# Designing a minibinder for EspC

The target is the excreted virulence factor EspC (Type VII ESX diderm) from Actinoplanes.

Target sequence: MPDRGAELGVDLYWLSTVANDDLPSVANVFTDASTNLSSAGASVDALMRRPSAFGGGTSPIFEGWHGLHATTLRFLNDTVDSLEDTSRALNLAIDHYTDTDTEAKRAFDEKTAQLGAATPAPVK

Starting binder: MSSSSSPEEDEALRRLVLEMAARLFERFPAFQEEFERKVEEILAGPGSLEEKIEAISREIGKALRSAAAEELEKVLRRPRR

Predicted complex (target, then binder):
Amino acid sequence: MPDRGAELGVDLYWLSTVANDDLPSVANVFTDASTNLSSAGASVDALMRRPSAFGGGTSPIFEGWHGLHATTLRFLNDTVDSLEDTSRALNLAIDHYTDTDTEAKRAFDEKTAQLGAATPAPVK
Amino acid sequence: MSSSSSPEEDEALRRLVLEMAARLFERFPAFQEEFERKVEEILAGPGSLEEKIEAISREIGKALRSAAAEELEKVLRRPRR
């Protein structure tokens, strides 16, 4: 029969690897995409700010693209923020449960010692 | 209802969107190909420039949500216990 405290502690250990390795690794991919997209927008922004010899304004194409670019950047940055918020929330929950359940903390610490002592690099 | 976009507008939008996609999907080449196929479908179809921009925006969102889901599934599928 499963031991709820020990099973919780093992589950919290694996959740900590999600919070501290897996979620940041996905966030980094989206941060890289955001950086790449930002660099692509700089030259288009310069074109959109040029004065028009024909009475001002920018073409509907450039205005439409600027909207796509801004919306896409917002999506990417919001995704990164959500992943980081989730990681922080998970770590707070892990700390709470390991602080208040002695059996869970023992299993958590045992798993940490086992994989840290037996595994030379973080799991990804 | 607005008139259909011109071939010149379609080509200009295509070039700008494909440039953006190259930067956006650098690490997701399979999603880039599918997205670009959808863009060509949108541009070949009916609609105003505004309608095509909106459709492309929706396709970007779909592709990015799918890419995020795939990355999360990949990391969460690792063996445990």

Every structure and binding effect here is a computational prediction, not a measurement.

## Along the binder's third helix

Binder Ala68 rests against target Phe30, and binder Arg78 forms a salt bridge with target Asp22. How does A68L+R78L change binding?

Result: It boosts predicted binding, and this mutant becomes the current lead. Binder Leu68 keeps Phe30 and also reaches target Thr79, while Leu78 makes no lasting contact. The larger side chain at 68 probably fills hydrophobic space that alanine leaves empty, though the two replacements are not tested separately.

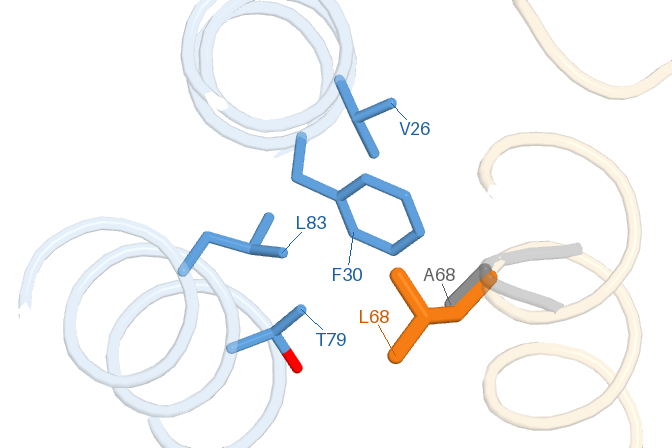
A68L near target Val26, Phe30, Thr79 and Leu83, with the old side chain gray, the new one orange and target residues blue. The close-ups each come from a single predicted structure, whose polar contacts are dashed; the text goes by what most predictions agree on, which may be fewer bonds.

Binder Ser57 only grazes target Leu68 and Thr71, and binder Gly61 has no steady partner. Does S57D+G61K improve, impair or maintain binding?

Result: It likely improves it, and the current lead now carries both pairs of replacements. Asp57 settles against target Leu68, while Lys61 hydrogen-bonds to target Thr71 and lies against Thr71 and Phe75. Lysine plausibly suits this spot because it offers both a hydrocarbon stem and a polar tip. Elsewhere, binder Met20 gains target Trp65, and binder Arg80 pairs with target Asp22.

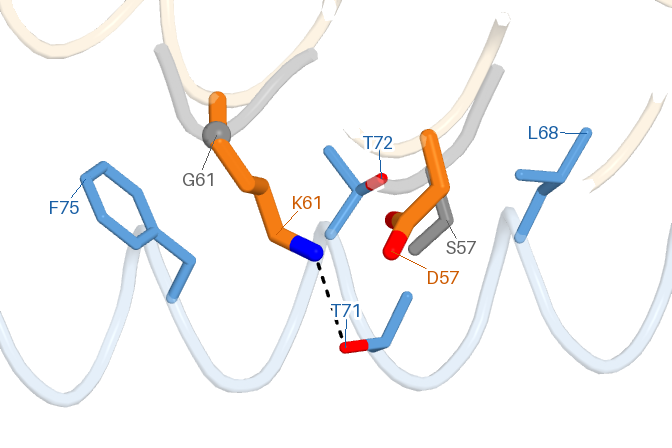
S57D and G61K beside target Leu68, Thr71, Thr72 and Phe75.

Binder Glu9 touches target Ile61, and binder Asp57 touches target Leu68. Before E9D+D57T goes on an order sheet, would it hurt binding?

Result: Yes, predicted binding suffers. Both new residues keep their partners, but binder Ile53 loses target Leu68, which now meets binder Met20 and Ile60, and Lys61 stops packing against target Thr71. Branched threonine may unsettle the helix, although the shorter acid at 9 could also contribute.

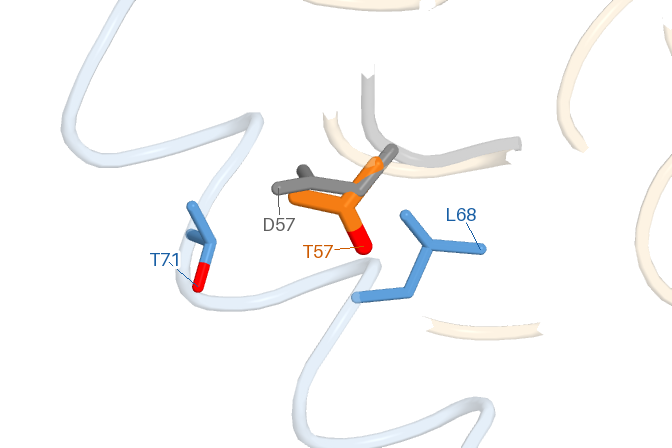
D57T with target Leu68 and Thr71.

## The edge around target Asn36

Binder Arg23 lies across target Asn36 and Ala40, while binder Glu33 has no regular contact. Is R23Y+E33V better, worse or a tie?

Result: A predicted tie, so the current lead stays. Tyr23 covers the same two residues, and Val33 remains off the interface. An aromatic ring seems able to stand in for arginine's long stem.

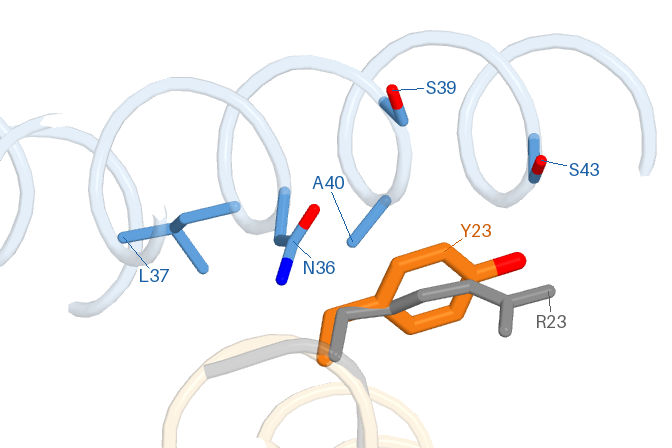
R23Y beside target Asn36, Leu37, Ser39, Ala40 and Ser43.

Binder Arg77 has no steady hold on the target, unlike Arg23 with its contacts to Asn36 and Ala40. Would R23Y+R77G lose grip?

Result: No, its modelled grip stays about the same. Tyr23 again takes over from arginine, and Gly77 finds no partner. Binder Arg80 lets go of target Trp14 and Asp22, which suggests that these tail contacts contribute little.

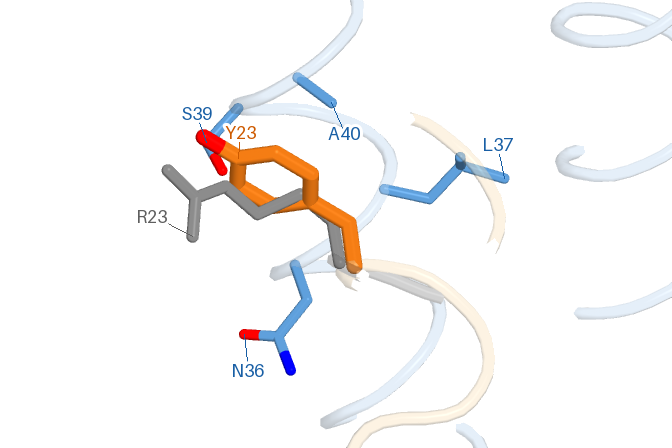
R23Y with target Asn36, Leu37, Ser39 and Ala40.

Binder Ile53 sits against target Gly64 and Leu68. What happens to binding when it changes along with Arg23, in R23Y+I53L?

Result: Predicted binding is left much as it is. Leu53 keeps both partners, as might be expected of a similarly sized hydrophobic residue. Tyr23 adds a contact with target Ser39 and a hydrogen bond to Ser43, with no clear benefit, perhaps because water competes for those polar groups.

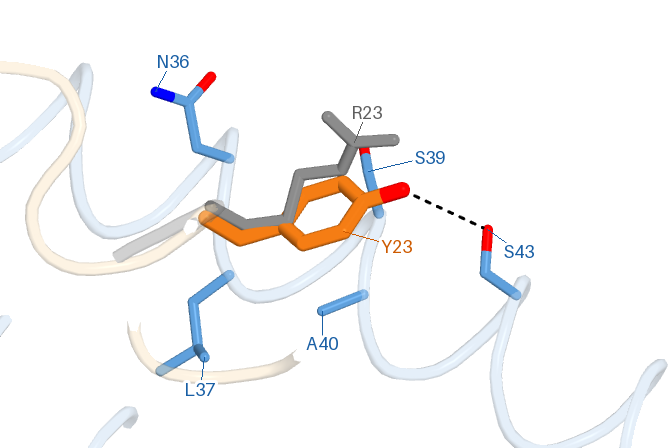
R23Y among target Asn36, Leu37, Ser39, Ala40 and Ser43.

In the loop beyond Arg23, binder Arg27 leans on target Val29 and forms a salt bridge with Asp32. Should R23Y+R27Q improve, impair or maintain binding?

Result: It likely maintains it. Tyr23 holds target Asn36 and Ala40, while Gln27 only brushes Val29 and Asp32. Exposed salt bridges often add little net stability, which may be the case here.

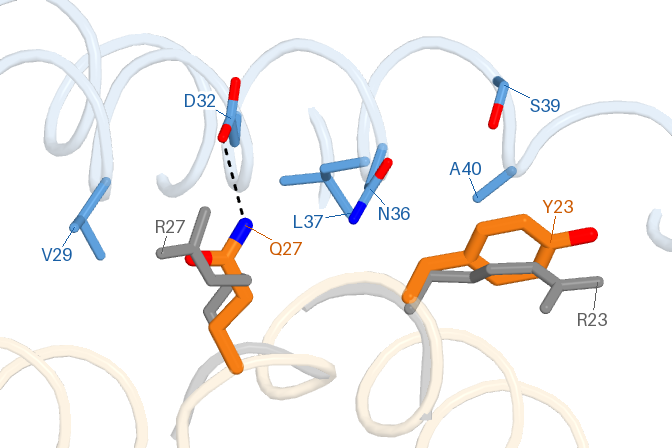
R23Y and R27Q near target Val29, Asp32, Asn36 and Ala40.

Binder Ser4 has no steady target contact. Does S4P+R27Q, which changes it along with the arginine facing target Val29 and Asp32, hurt binding?

Result: No, it is predicted to be essentially neutral. Pro4 stays off the interface, Gln27 again only skims its neighbours, and binder Arg80 loses its bridge to target Asp22. Neither salt bridge appears essential.

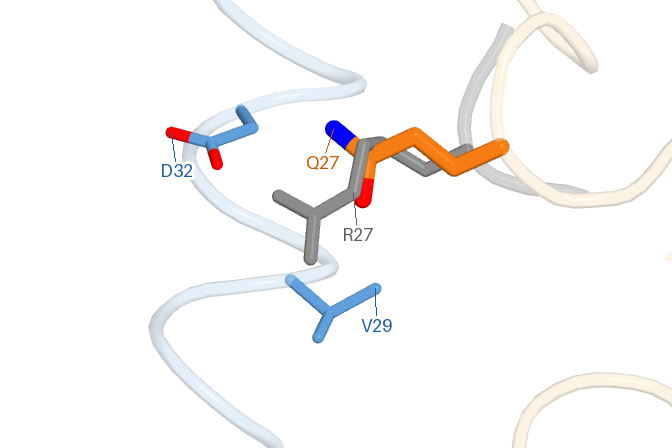
R27Q with target Val29 and Asp32.

Binder Ala12 touches target Ile61, and binder Arg23 spans target Asn36 and Ala40. Which tag fits A12L+R23H: better, worse or tie?

Result: Tie, by prediction. Leu12 keeps Ile61 and extends to target Phe54, His23 retains arginine's partners, and the binder's Arg80 salt bridge drops out. Position 23 seems tolerant, and the added reach at 12 brings no evident reward. None of the replacements from these ties is carried forward.

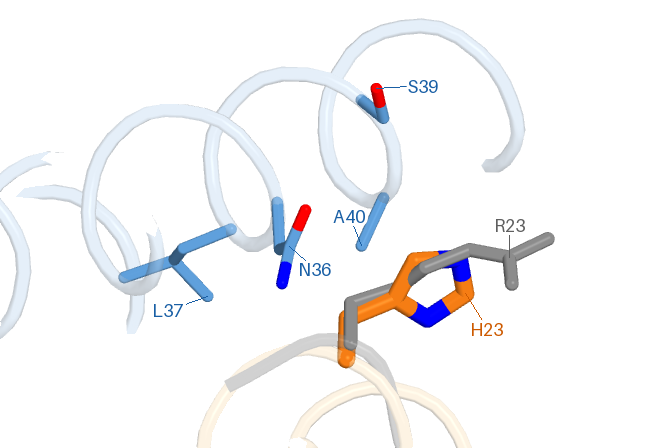
R23H beside target Asn36, Leu37, Ser39 and Ala40.

## From target Ile61 to Leu76

Binder Leu49 covers target Pro60 and Ile61, and binder Leu64 nestles against target Phe75 and Leu76. If L49A+L64V were made, would it lose grip?

Result: Yes, its grip is expected to loosen. Ala49 scarcely reaches Ile61, while Val64 keeps both partners with a shorter side chain. Binder Ala12 also loses target Ile61, and packing shifts around target Leu68 and Thr71. Trimming both leucines probably leaves the hydrophobic surface less well filled.

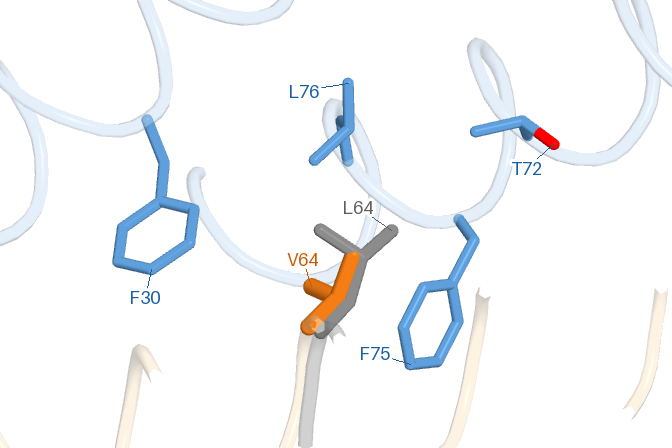
L64V near target Phe30, Thr72, Phe75 and Leu76.

With binder Leu49 on target Pro60 and Ile61, and binder Asp57 on target Leu68, what does L49Y+D57W do to binding?

Result: It severely erodes predicted binding. The complex has no reliable modelled arrangement, so new contacts cannot be assigned. One or both aromatic rings may be too bulky to fit between the helices.

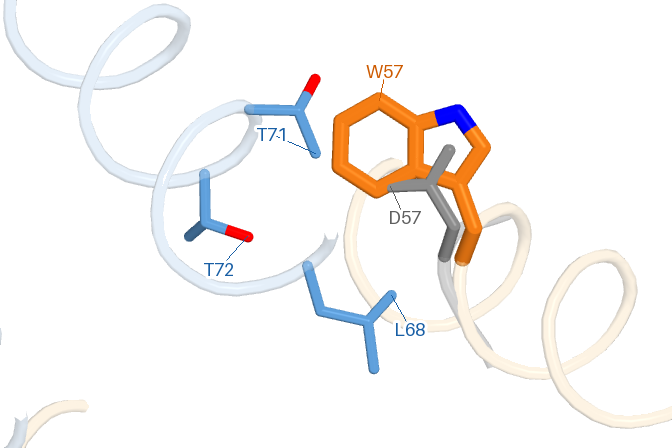
D57W, laid onto the current lead's pose, with target Leu68, Thr71 and Thr72.

Binder Ala12 contacts target Ile61, which binder Leu13 only grazes. Is A12V+L13Q likely to improve, impair or maintain binding?

Result: It likely impairs it. Val12 trades Ile61 for target Phe54, which binder Glu8 also meets, and Gln13 remains marginal. Binder Lys61 loses its packing on target Thr71. Since leucine was tolerated at 12, size alone is an unlikely cause. Valine's branching or the polar residue at 13 may disturb the first helix.

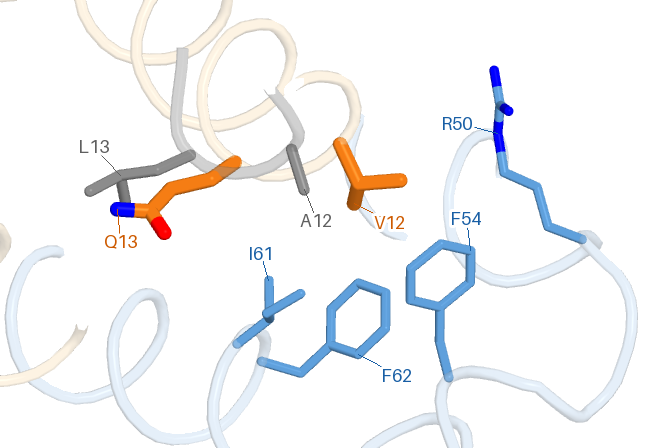
A12V and L13Q near target Arg50, Phe54, Ile61 and Phe62.

## The central patch and target Val26

Binder Glu71 and Leu72 both press on target Val26. Would E71I+L72A hurt binding?

Result: Yes, predicted binding suffers badly. Ile71 still touches Val26, but Ala72 no longer holds the target, and binder Phe28 loses target Phe30. Removing the leucine may open a gap in this hydrophobic cluster, though isoleucine could share the blame.

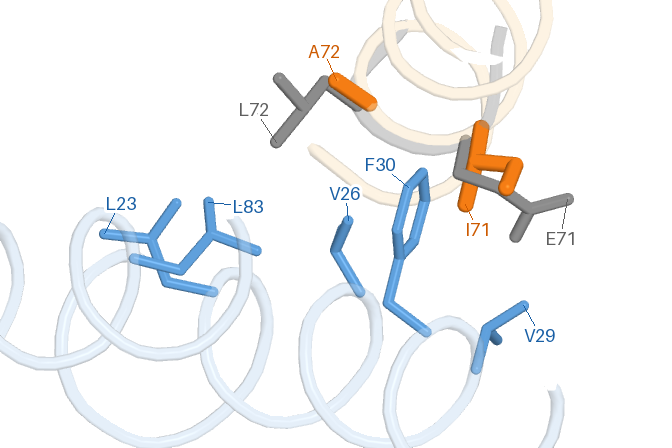
E71I and L72A near target Leu23, Val26, Val29, Phe30 and Leu83.

Binder Met20 fits against target Leu37, Trp65 and His69, and binder Leu68 against target Phe30 and Thr79. Is M20H+L68H better, worse or a tie?

Result: Worse, in the prediction. His20 exchanges target His69 for Thr72, while His68 keeps leucine's partners. Binder Leu16 loses its backbone hydrogen bond with target Trp65, and binder Ile53 and Ile60 lose target Leu68 and Thr72, respectively. Rigid, polar rings probably suit these greasy sites less well than methionine and leucine do.

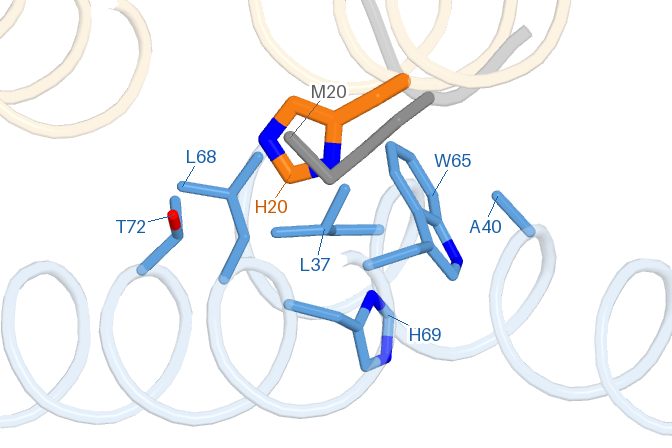
M20H among target Leu37, Ala40, Trp65, Leu68, His69 and Thr72.

Binder Leu24 sits on target Thr72 and Leu76, and binder Asp57 on target Leu68. Would L24Q+D57F lose grip?

Result: Yes, its modelled grip loosens sharply, and the binder shifts position. Gln24 only skims target Ala33, Leu37 and Thr72, while Phe57 meets target Leu68 and Thr71. Binder Leu16 loses its hydrogen bond, Met20 loses target His69, and Ile53 loses target Leu68. A polar amide in the hydrophobic centre, extra bulk at 57, or both could be responsible.

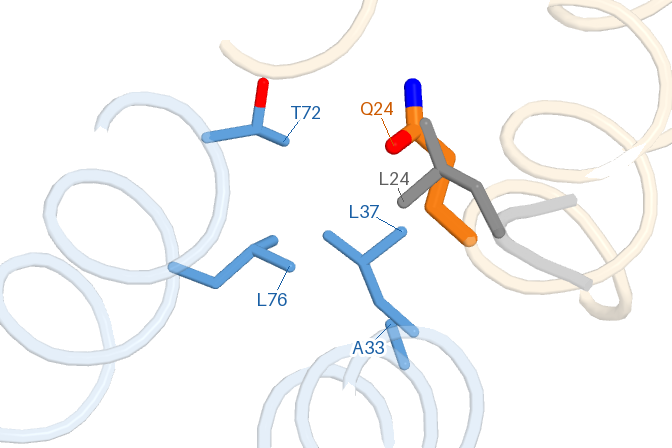
L24Q with target Ala33, Leu37, Thr72 and Leu76.

Binder Glu71 touches target Val26, while binder Arg80 lies on target Trp14 and pairs with Asp22. How does E71I+R80I affect binding?

Result: It erodes predicted binding. Ile71 keeps Val26, but binder Leu72 loses it. Ile80 makes no stable contact, and binder Pro79 takes over Trp14. Arg80's contacts disappeared earlier without a clear penalty, so suspicion falls on Ile71 disturbing its neighbour, though no mutant tests it alone.

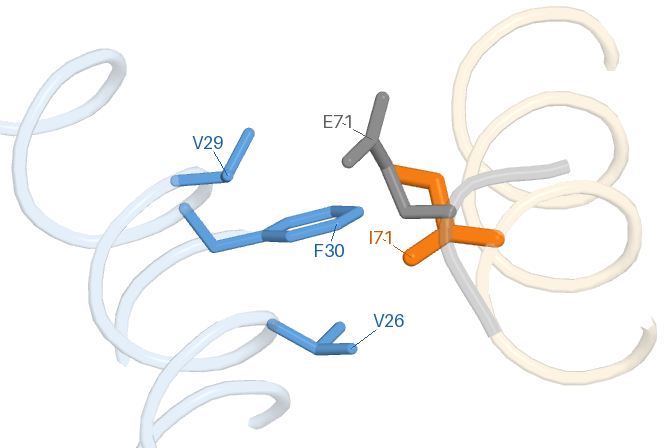
E71I beside target Val26, Val29 and Phe30.

## What EspC wants from a binder

The best design overall is A68L+R78L+S57D+G61K. It is predicted to bind far better than the starting binder, with a confidently modelled interface.

Final binder: MSSSSSPEEDEALRRLVLEMAARLFERFPAFQEEFERKVEEILAGPGSLEEKIEAIDREIKKALRSALAEELEKVLRLPRR

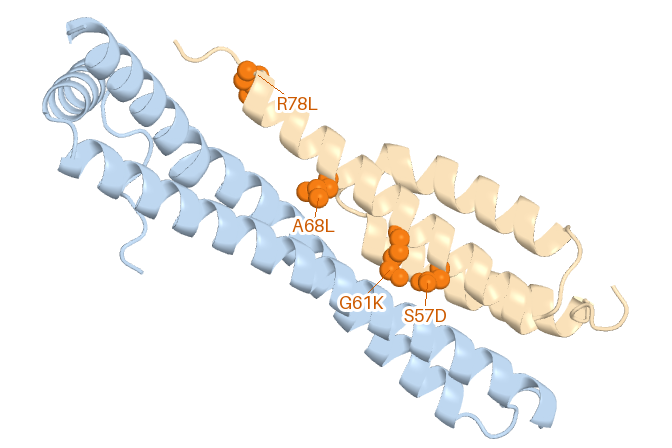
The final complex, with the target pale blue, the binder pale orange and side chains that differ from the start as orange spheres.

The predictions favor a continuous hydrophobic face. On the binder's first helix, Leu16, Met20 and Leu24 cover target Trp65, Leu37 and Leu76. On its third, Leu49, Ile53, Ile56, Ile60, Leu64, Leu68 and Leu72 run from target Ile61 past Phe75 to Phe30 and Val26. Medium-sized nonpolar side chains suit these positions. Alongside them, the favored combination is aspartate at 57 and lysine at 61, which bonds to target Thr71.

The edges look more forgiving. Binder position 23 accepts arginine, tyrosine or histidine, and the salt bridges from Arg27 and Arg80 appear dispensable.

Because replacements came in pairs, the warnings are tentative. The predictions argue against shrinking binder leucines 49, 64 and 72, putting polar residues at 13, 20, 24 or 68, and adding large aromatics at 49 or 57. They also disfavor the mutants with side chains that branch close to the backbone at 12, 57 or 71, even where those residues still touch the target.